# Antibody substitutions at the loop surface of a pentapeptide repeat protein

The binder covers a surface made mostly of loops, where aromatic and aliphatic side chains lie among histidines and charged groups. The target is a pentapeptide repeat-containing protein from Gammaproteobacteria, possibly a single domain of it, and the binder is an antibody Fv. All structures and binding effects here are computed rather than measured, and may be mistaken.

Target sequence: MRGVRLDGVDLSNASLPGCDLSQASLKGADLKWANLSECRLVSADFSGADLFHANLDLGTLDNGRFIKAQMFGANLNEVQALNVDFSGAFMKDIAMEEGDFSGSTFHHSFMLRAVLISSRLQDSQFYEAVLTGSALEEADFSRASITHSLLNGARMDNSLFSETDLQDSRFVNAVVTGADFSGARNIPPHLQEMIERE

Starting design: VH: EVQLVESGGGLVQPGGSLRLSCAASGFTLSYYYMHWVRQAPGKGLEWVAGIIPEVDLTYYADSVKGRFTISADTSKNTAYLQMNSLRAEDTAVYYCARSERPGAGEFDYWGQGTLVTVSS VL: DIQMTQSPSSLSASVGDRVTITCRASQDINRYLAWYQQKPGKAPKLLISWDNDLASGVPSRFSGSGSGTDFTLTISSLQPEDFATYYCQQLYSYQKTFGQGTKVEIK

Backbone model:
Amino acid sequence: MRGVRLDGVDLSNASLPGCDLSQASLKGADLKWANLSECRLVSADFSGADLFHANLDLGTLDNGRFIKAQMFGANLNEVQALNVDFSGAFMKDIAMEEGDFSGSTFHHSFMLRAVLISSRLQDSQFYEAVLTGSALEEADFSRASITHSLLNGARMDNSLFSETDLQDSRFVNAVVTGADFSGARNIPPHLQEMIERE
Amino acid sequence: EVQLVESGGGLVQPGGSLRLSCAASGFTLSYYYMHWVRQAPGKGLEWVAGIIPEVDLTYYADSVKGRFTISADTSKNTAYLQMNSLRAEDTAVYYCARSERPGAGEFDYWGQGTLVTVSS
Amino acid sequence: DIQMTQSPSSLSASVGDRVTITCRASQDINRYLAWYQQKPGKAPKLLISWDNDLASGVPSRFSGSGSGTDFTLTISSLQPEDFATYYCQQLYSYQKTFGQGTKVEIK
Repeated sequence: MRGVRLDGVDLSNASLPGCDLSQASLKGADLKWANLSECRLVSADFSGADLFHANLDLGTLDNGRFIKAQMFGANLNEVQALNVDFSGAFMKDIAMEEGDFSGSTFHHSFMLRAVLISSRLQDSQFYEAVLTGSALEEADFSRASITHSLLNGARMDNSLFSETDLQDSRFVNAVVTGADFSGARNIPPHLQEMIERE
Repeated sequence: EVQLVESGGGLVQPGGSLRLSCAASGFTLSYYYMHWVRQAPGKGLEWVAGIIPEVDLTYYADSVKGRFTISADTSKNTAYLQMNSLRAEDTAVYYCARSERPGAGEFDYWGQGTLVTVSS
Repeated sequence: DIQMTQSPSSLSASVGDRVTITCRASQDINRYLAWYQQKPGKAPKLLISWDNDLASGVPSRFSGSGSGTDFTLTISSLQPEDFATYYCQQLYSYQKTFGQGTKVEIK
């Protein structure tokens, strides 16, 4: 099924575990509750797709596009997702545990209560992203850019923010116990105070 | 059906205050971004303020920062614009608008506007 | 603030003409630009969503193009109902600034 064009198709509740949809176009497709566990989705385009509660766990998403995708409650646990574009995606309550999202882009994403526990987000980019109440415990944001973004109430226990740019981001009521900010840039004053109280 | 209805406009003297309301129906306000945009007579559109009600985040244009306050009451499905220290250049039709939650920001629904006139 | 400059500020055209309107951002705004149409006494109406996507119910004669700093709205064959003022709006930052507008008038 590589390279197929499935734009706008109804694949809601489809069961396609272990599929190869690399380079496929699924723009605007209905994938609500679809099972795409363990799929190869390299360079696939899900822009504008509805992935409400879709399961993509254990898959390979490298170079994929999820621009403006609806991903409420989707499962991306344990994916490899290098250099993926999630710009403008609705990612409330998304599961992204133990995945590798290095180099990925999350500009304008809505990630309220997203779960990123133990994930790799090295060299990733967040601009005007909402990460309020997210679970970031043990996540690696080394060299990421997290700017003009909202991380109020985020749990950042034992996470890495080494060499991370934090310009104009907000961390009110965040938990920073054990988090590493070595070489972080543009640390907001209220976050600096929280770090110093550790 | 999605509707936005502004109210609270009127005539006010310079230095005065006015509170605009934007009553939303057909959608849950806390799931969207809400904005105020104004248009002076014969002029273009000027974005004034925005709020993300679910996370209580507010932003303002430099021209109104410190004088205007945007807020939302999610229990009443209503956004507000408190305008203080009003000036003649604040005279405009004030629109409320919503934008999609996934950060995109385009304003897909607008109200009909309410006129604010600041004149002695 | 990101400044948006539209060109031209006004133009005259005939029904059936191809019309182009440009919008330039003061910095790279990626794909985050929208276009609106406004008729006198009415609220603006969305024409083009960000990433140059045509808004629902908008005729296919309207199209958007460009990214980065330079964007174009095109009306391929102007219709009588298209005489209006058009605005671009950057969506890159939370301060959603507009261009100054382009008035399209009947020749």

Numbering is sequential along each chain. Binder residues are marked heavy or light, and all others belong to the target. Each step makes one substitution in the template, the best design up to that point.

## Heavy CDR-H2 and light CDR-L3

In step 1, heavy E54Y scores far below the template. Heavy Glu54 forms a salt bridge with Lys92 and rests against Leu112, whereas the tyrosine variant cannot be placed reliably on the target. Losing the negative charge opposite the lysine is a likely cause.

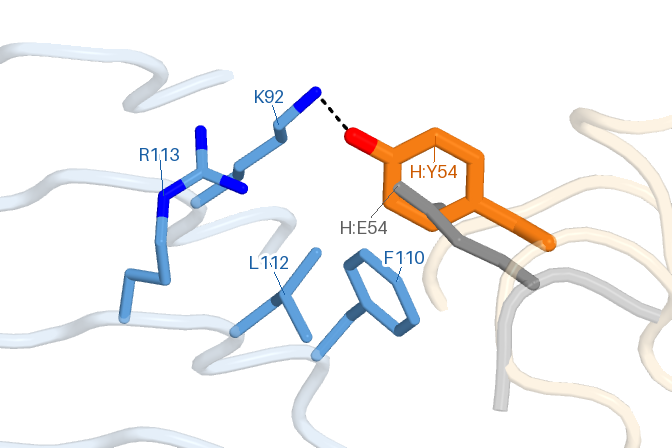
Heavy E54Y near target Lys92, Phe110 and Leu112, with the old side chain in gray, the new one in orange and target residues in blue. In every panel, a dashed line is a polar contact in that particular model; a bond that most other predictions lack is treated as absent in the text.

Light S93Y, in step 2, also ranks far worse. Light Ser93 only grazes Tyr127 and Glu128, and with tyrosine the binding geometry becomes uncertain. A large ring may not fit this part of CDR-L3.

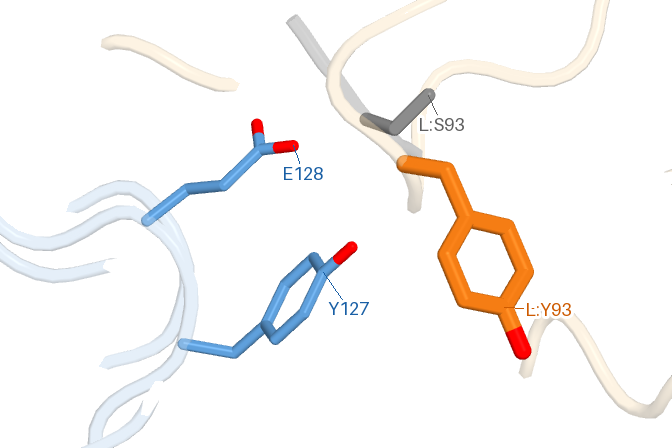
Light S93Y beside target Tyr127 and Glu128.

With heavy E54R in step 3, the modelled interface deteriorates sharply. No dependable arrangement of the complex emerges. Arginine removes the salt bridge and brings a positive charge toward Lys92, which plausibly turns attraction into repulsion.

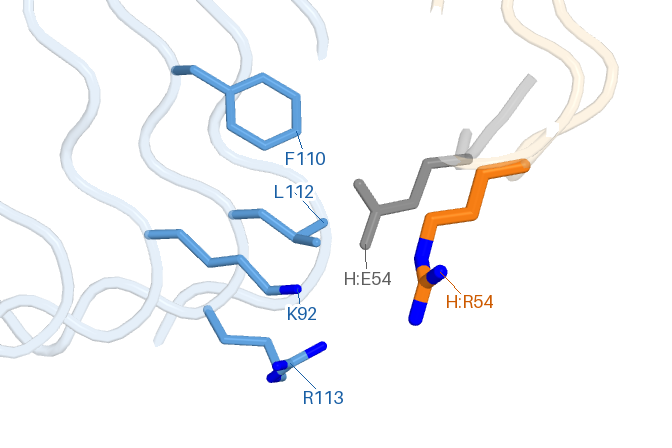
Heavy E54R with target Lys92, Leu112 and Arg113.

Step 4 introduces heavy L57I, which ranks worse. Heavy Leu57 has only marginal contact with Arg170, yet its isomer leaves the docking in doubt. The contacts do not explain this loss.

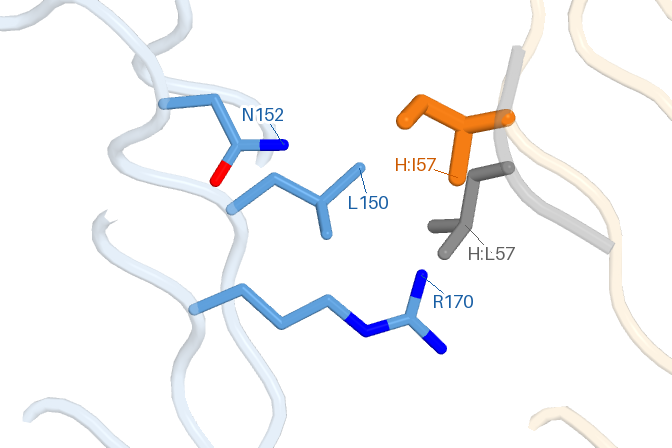
Heavy L57I near target Leu150, Asn152 and Arg170.

Light Y94E scores below the template in step 5. Light Tyr94 lies against Glu128 and shares hydrogen bonds with it, involving the backbone of each residue. The glutamate variant has no well-defined placement, perhaps because it sets one carboxylate beside another.

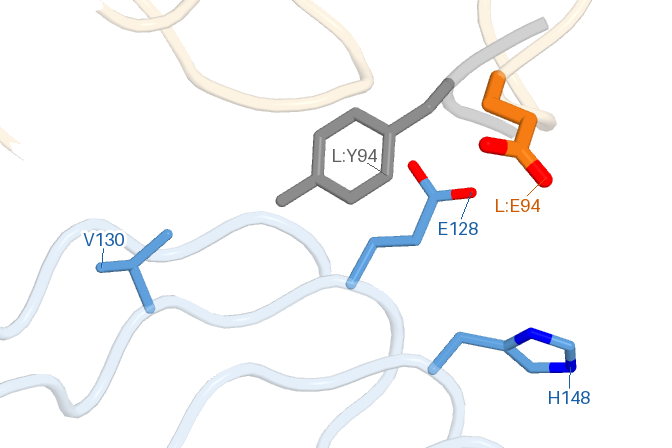
Light Y94E with target Glu128, Val130 and His148.

## The light-chain loops and adjoining framework

In step 6, light R31I ranks about level with the template, which is retained. Light Arg31 sits close to the similarly charged Arg65. Isoleucine removes that pairing and just brushes Ile67, while heavy Glu54 gains contact with Phe110 and light Tyr32 settles against Ser87. The like charges therefore seem to cost little.

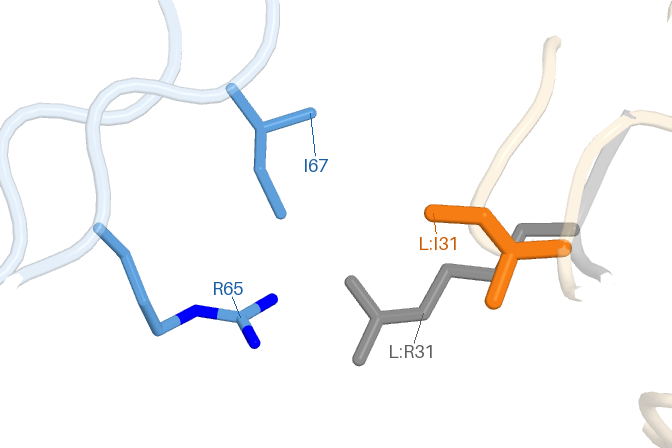
Light R31I beside target Arg65 and Ile67.

The modelled interface deteriorates with light Y32G in step 7. Light Tyr32 hydrogen-bonds to Ser87 and leans on His108. Glycine has no side chain for either role and may loosen CDR-L1, and the variant's position on the target is unresolved.

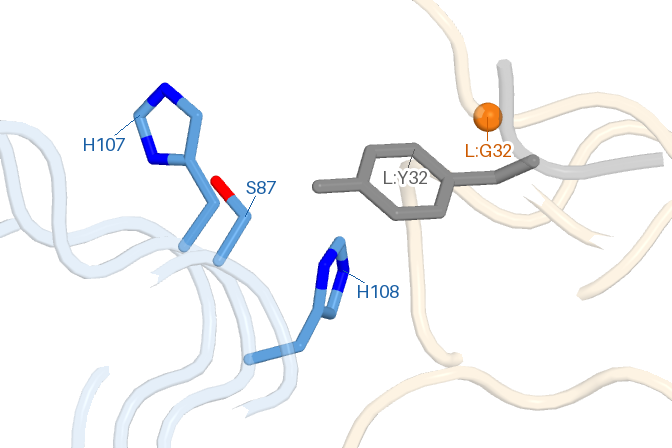
Light Y32G with target Ser87, His107 and His108.

Step 8, light S93E, ranks worse. Where serine hardly reaches the target, light Glu93 makes a backbone hydrogen bond to Glu128, and light Lys96 gains a salt bridge to the same residue. These gains do not account for the outcome. Both replacements at light 93 are larger than serine, so space may be limiting.

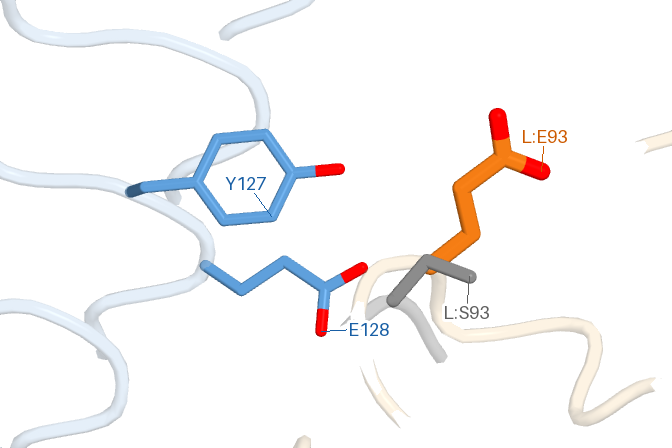
Light S93E next to target Tyr127 and Glu128.

Light S49A leaves the ranking essentially unchanged in step 9 and is not kept. Serine and alanine at this framework position both skim Lys68. Light Tyr32 gains packing against Ser87, while light Trp50 loses its backbone hydrogen bond to Lys68. The serine hydroxyl appears dispensable.

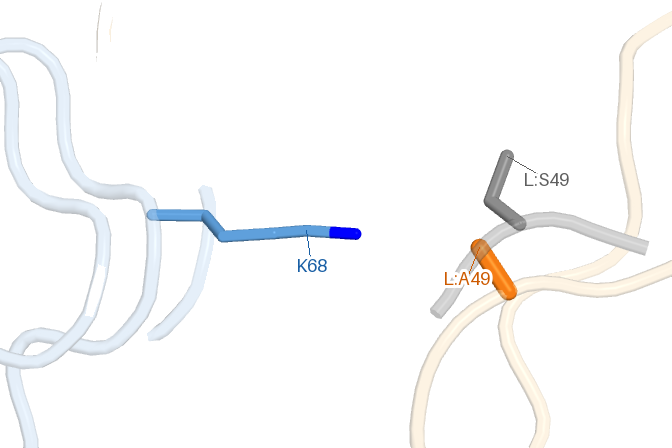
Light S49A near target Lys68.

## Nonpolar and aromatic contacts of both chains

In step 10, heavy V55L scores far below the template. Heavy Val55 nestles against Thr132 and Leu150, but leucine yields no trustworthy model of the complex. Both side chains are hydrophobic, which points to length or branching as the difficulty.

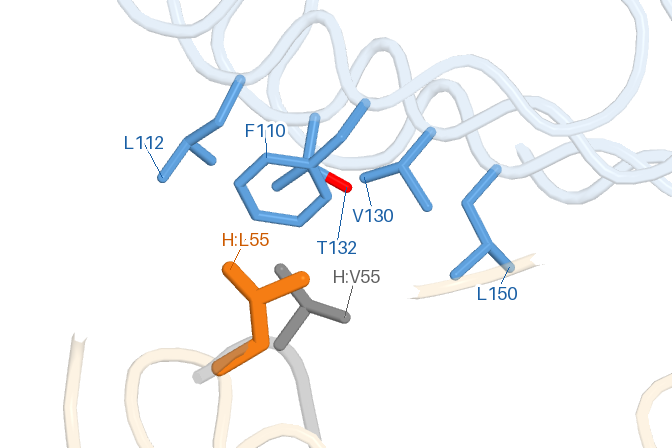
Heavy V55L among target Val130, Thr132 and Leu150.

Light Y92W, in step 11, ranks far better and becomes the template. Light Tyr92 makes a backbone hydrogen bond to His108 and contacts Tyr127. Tryptophan keeps both interactions and also lies against His107 and His108, while heavy Glu54 trades contact with Leu112 for Phe110. The broader indole probably covers this cluster of target rings more fully.

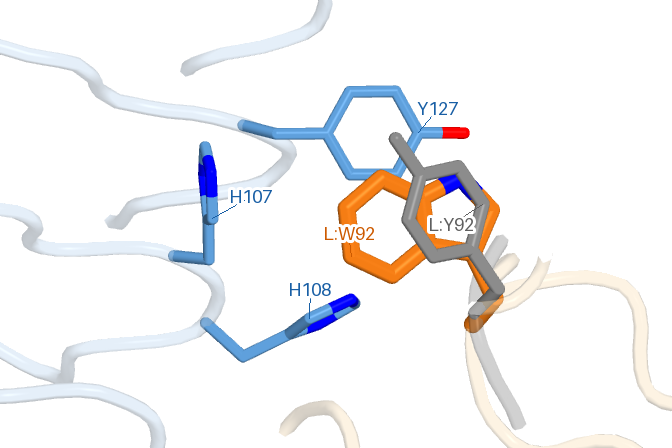
Light Y92W with target His107, His108 and Tyr127.

Heavy E54F ranks far worse than this new template in step 12. The glutamate pairs with Lys92 and now touches Phe110, whereas phenylalanine leaves the binding mode undetermined. An aromatic neighbor apparently offers no compensation: tyrosine, arginine and phenylalanine all lack the acidic group, and all fare badly.

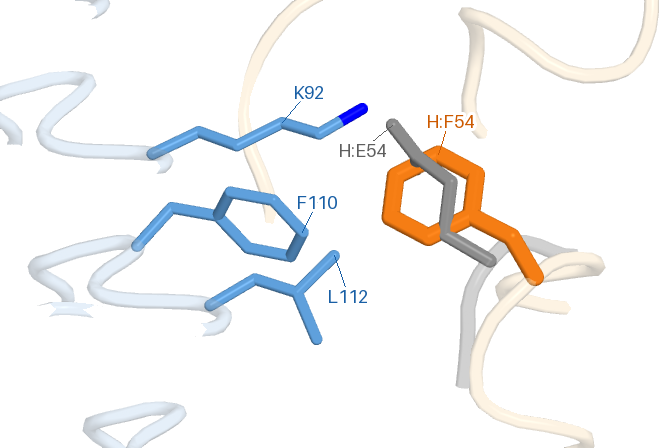
Heavy E54F beside target Lys92, Phe110 and Leu112.

In step 13, light Y32N scores below the template. Tyrosine rests on His108, but asparagine keeps no lasting contact with the target. Heavy Ala104 also loses His108, and both the backbone hydrogen bond from light Trp50 and the salt bridge from light Asp53 to Lys68 disappear. Heavy Glu54 regains Leu112 and light Ser93 hydrogen-bonds to Glu128. Taken with the glycine result, this suggests that the ring helps seat the surrounding loops.

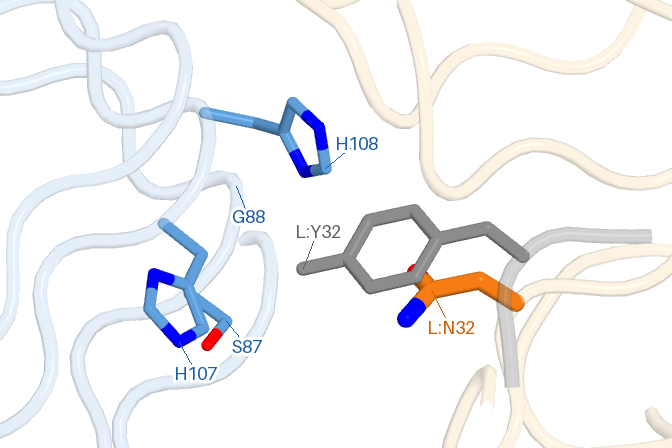
Light Y32N near target Ser87, His107 and His108.

## The surface around target Val130

The modelled interface improves with light Y94R in step 14, and the substitution is carried forward. Arginine preserves the packing and backbone hydrogen bond with Glu128, but exchanges tyrosine's bond to the Glu128 backbone for one to the His148 backbone. Heavy Glu54 picks up Leu112, and heavy Pro102 meets Phe90. A long, positive hydrogen-bond donor plausibly suits this acidic neighborhood, consistent with the loss seen for glutamate, although no salt bridge is modelled.

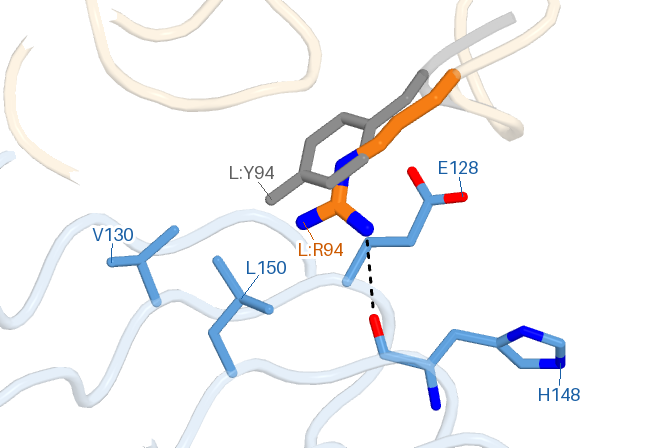
Light Y94R with target Glu128, Val130 and His148.

Step 15, heavy Y33I, scores above the template and replaces it. Heavy Tyr33 in CDR-H1 touches Phe110, while isoleucine makes no persistent target contact. Heavy Val55, however, now reaches Val130. The benefit may be indirect, with the smaller side chain letting CDR-H2 settle closer.

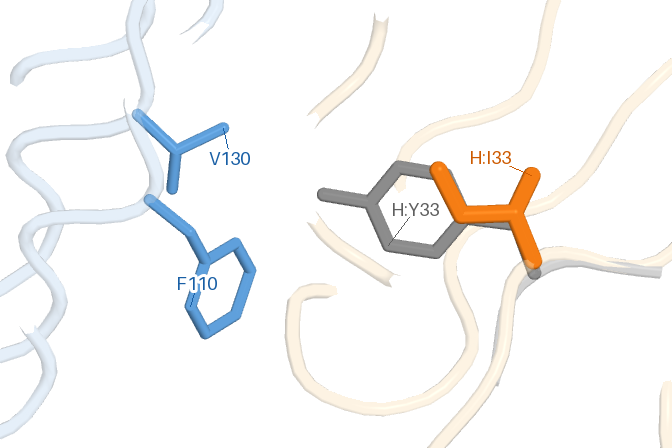
Heavy Y33I near target Phe110 and Val130.

With heavy V55M in step 16, the modelled interface deteriorates sharply. Methionine retains valine's contacts with Val130 and Thr132 but reaches Phe110 in place of Leu150. Heavy Glu54 loses its packing against Phe110 and Leu112, although light Trp50 gains Gly88. As with leucine, a longer side chain seems to fit poorly, here perhaps by displacing its neighbor.

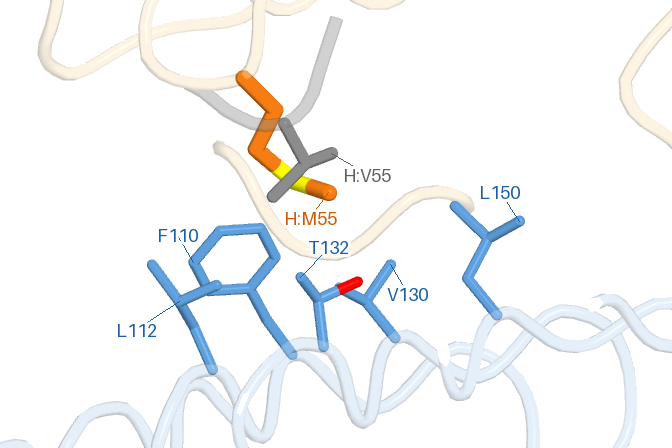
Heavy V55M among target Phe110, Val130, Thr132 and Leu150.

## The assembled interface

The best design is the template from step 15, combining heavy Y33I with light Y92W/Y94R. It ranks far better than the starting design, and its interface is predicted with confidence.

Final design: VH: EVQLVESGGGLVQPGGSLRLSCAASGFTLSYYIMHWVRQAPGKGLEWVAGIIPEVDLTYYADSVKGRFTISADTSKNTAYLQMNSLRAEDTAVYYCARSERPGAGEFDYWGQGTLVTVSS VL: DIQMTQSPSSLSASVGDRVTITCRASQDINRYLAWYQQKPGKAPKLLISWDNDLASGVPSRFSGSGSGTDFTLTISSLQPEDFATYYCQQLWSRQKTFGQGTKVEIK

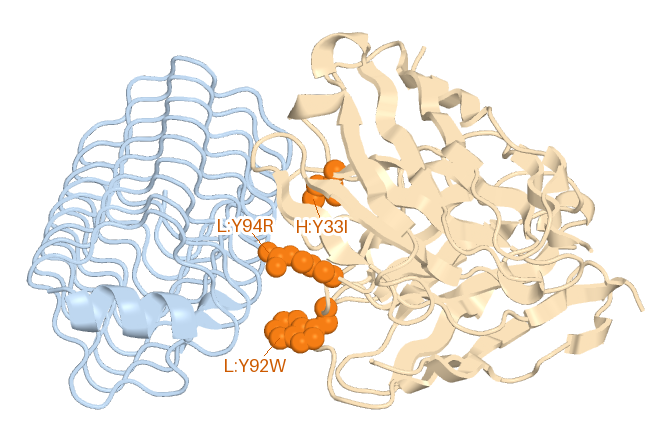
The whole final complex, with the target in pale blue, the binder in pale orange and side chains that differ from the start as orange spheres.

On the heavy chain, the predictions favor an acidic side chain at 54 opposite Lys92, and a compact, branched one at 55 against Val130, Thr132 and Leu150. They prefer isoleucine to tyrosine at heavy 33, and leucine to isoleucine at heavy 57. CDR-H3, which is not varied, covers Gly88, Phe90, His108 and Phe110.

On the light chain, they favor a broad aromatic ring at 92 over His107, His108 and Tyr127, tyrosine at 32 against Ser87 and His108, and arginine at 94 by Glu128 and His148. Light Trp50 and light Asp53, also untested, engage Lys68, while light 31 and 49 tolerate the replacements tried.

The changes to avoid, on these predictions, are removing the acid at heavy 54, lengthening heavy 55, shrinking light 32, enlarging light 93 and placing a negative charge at light 94.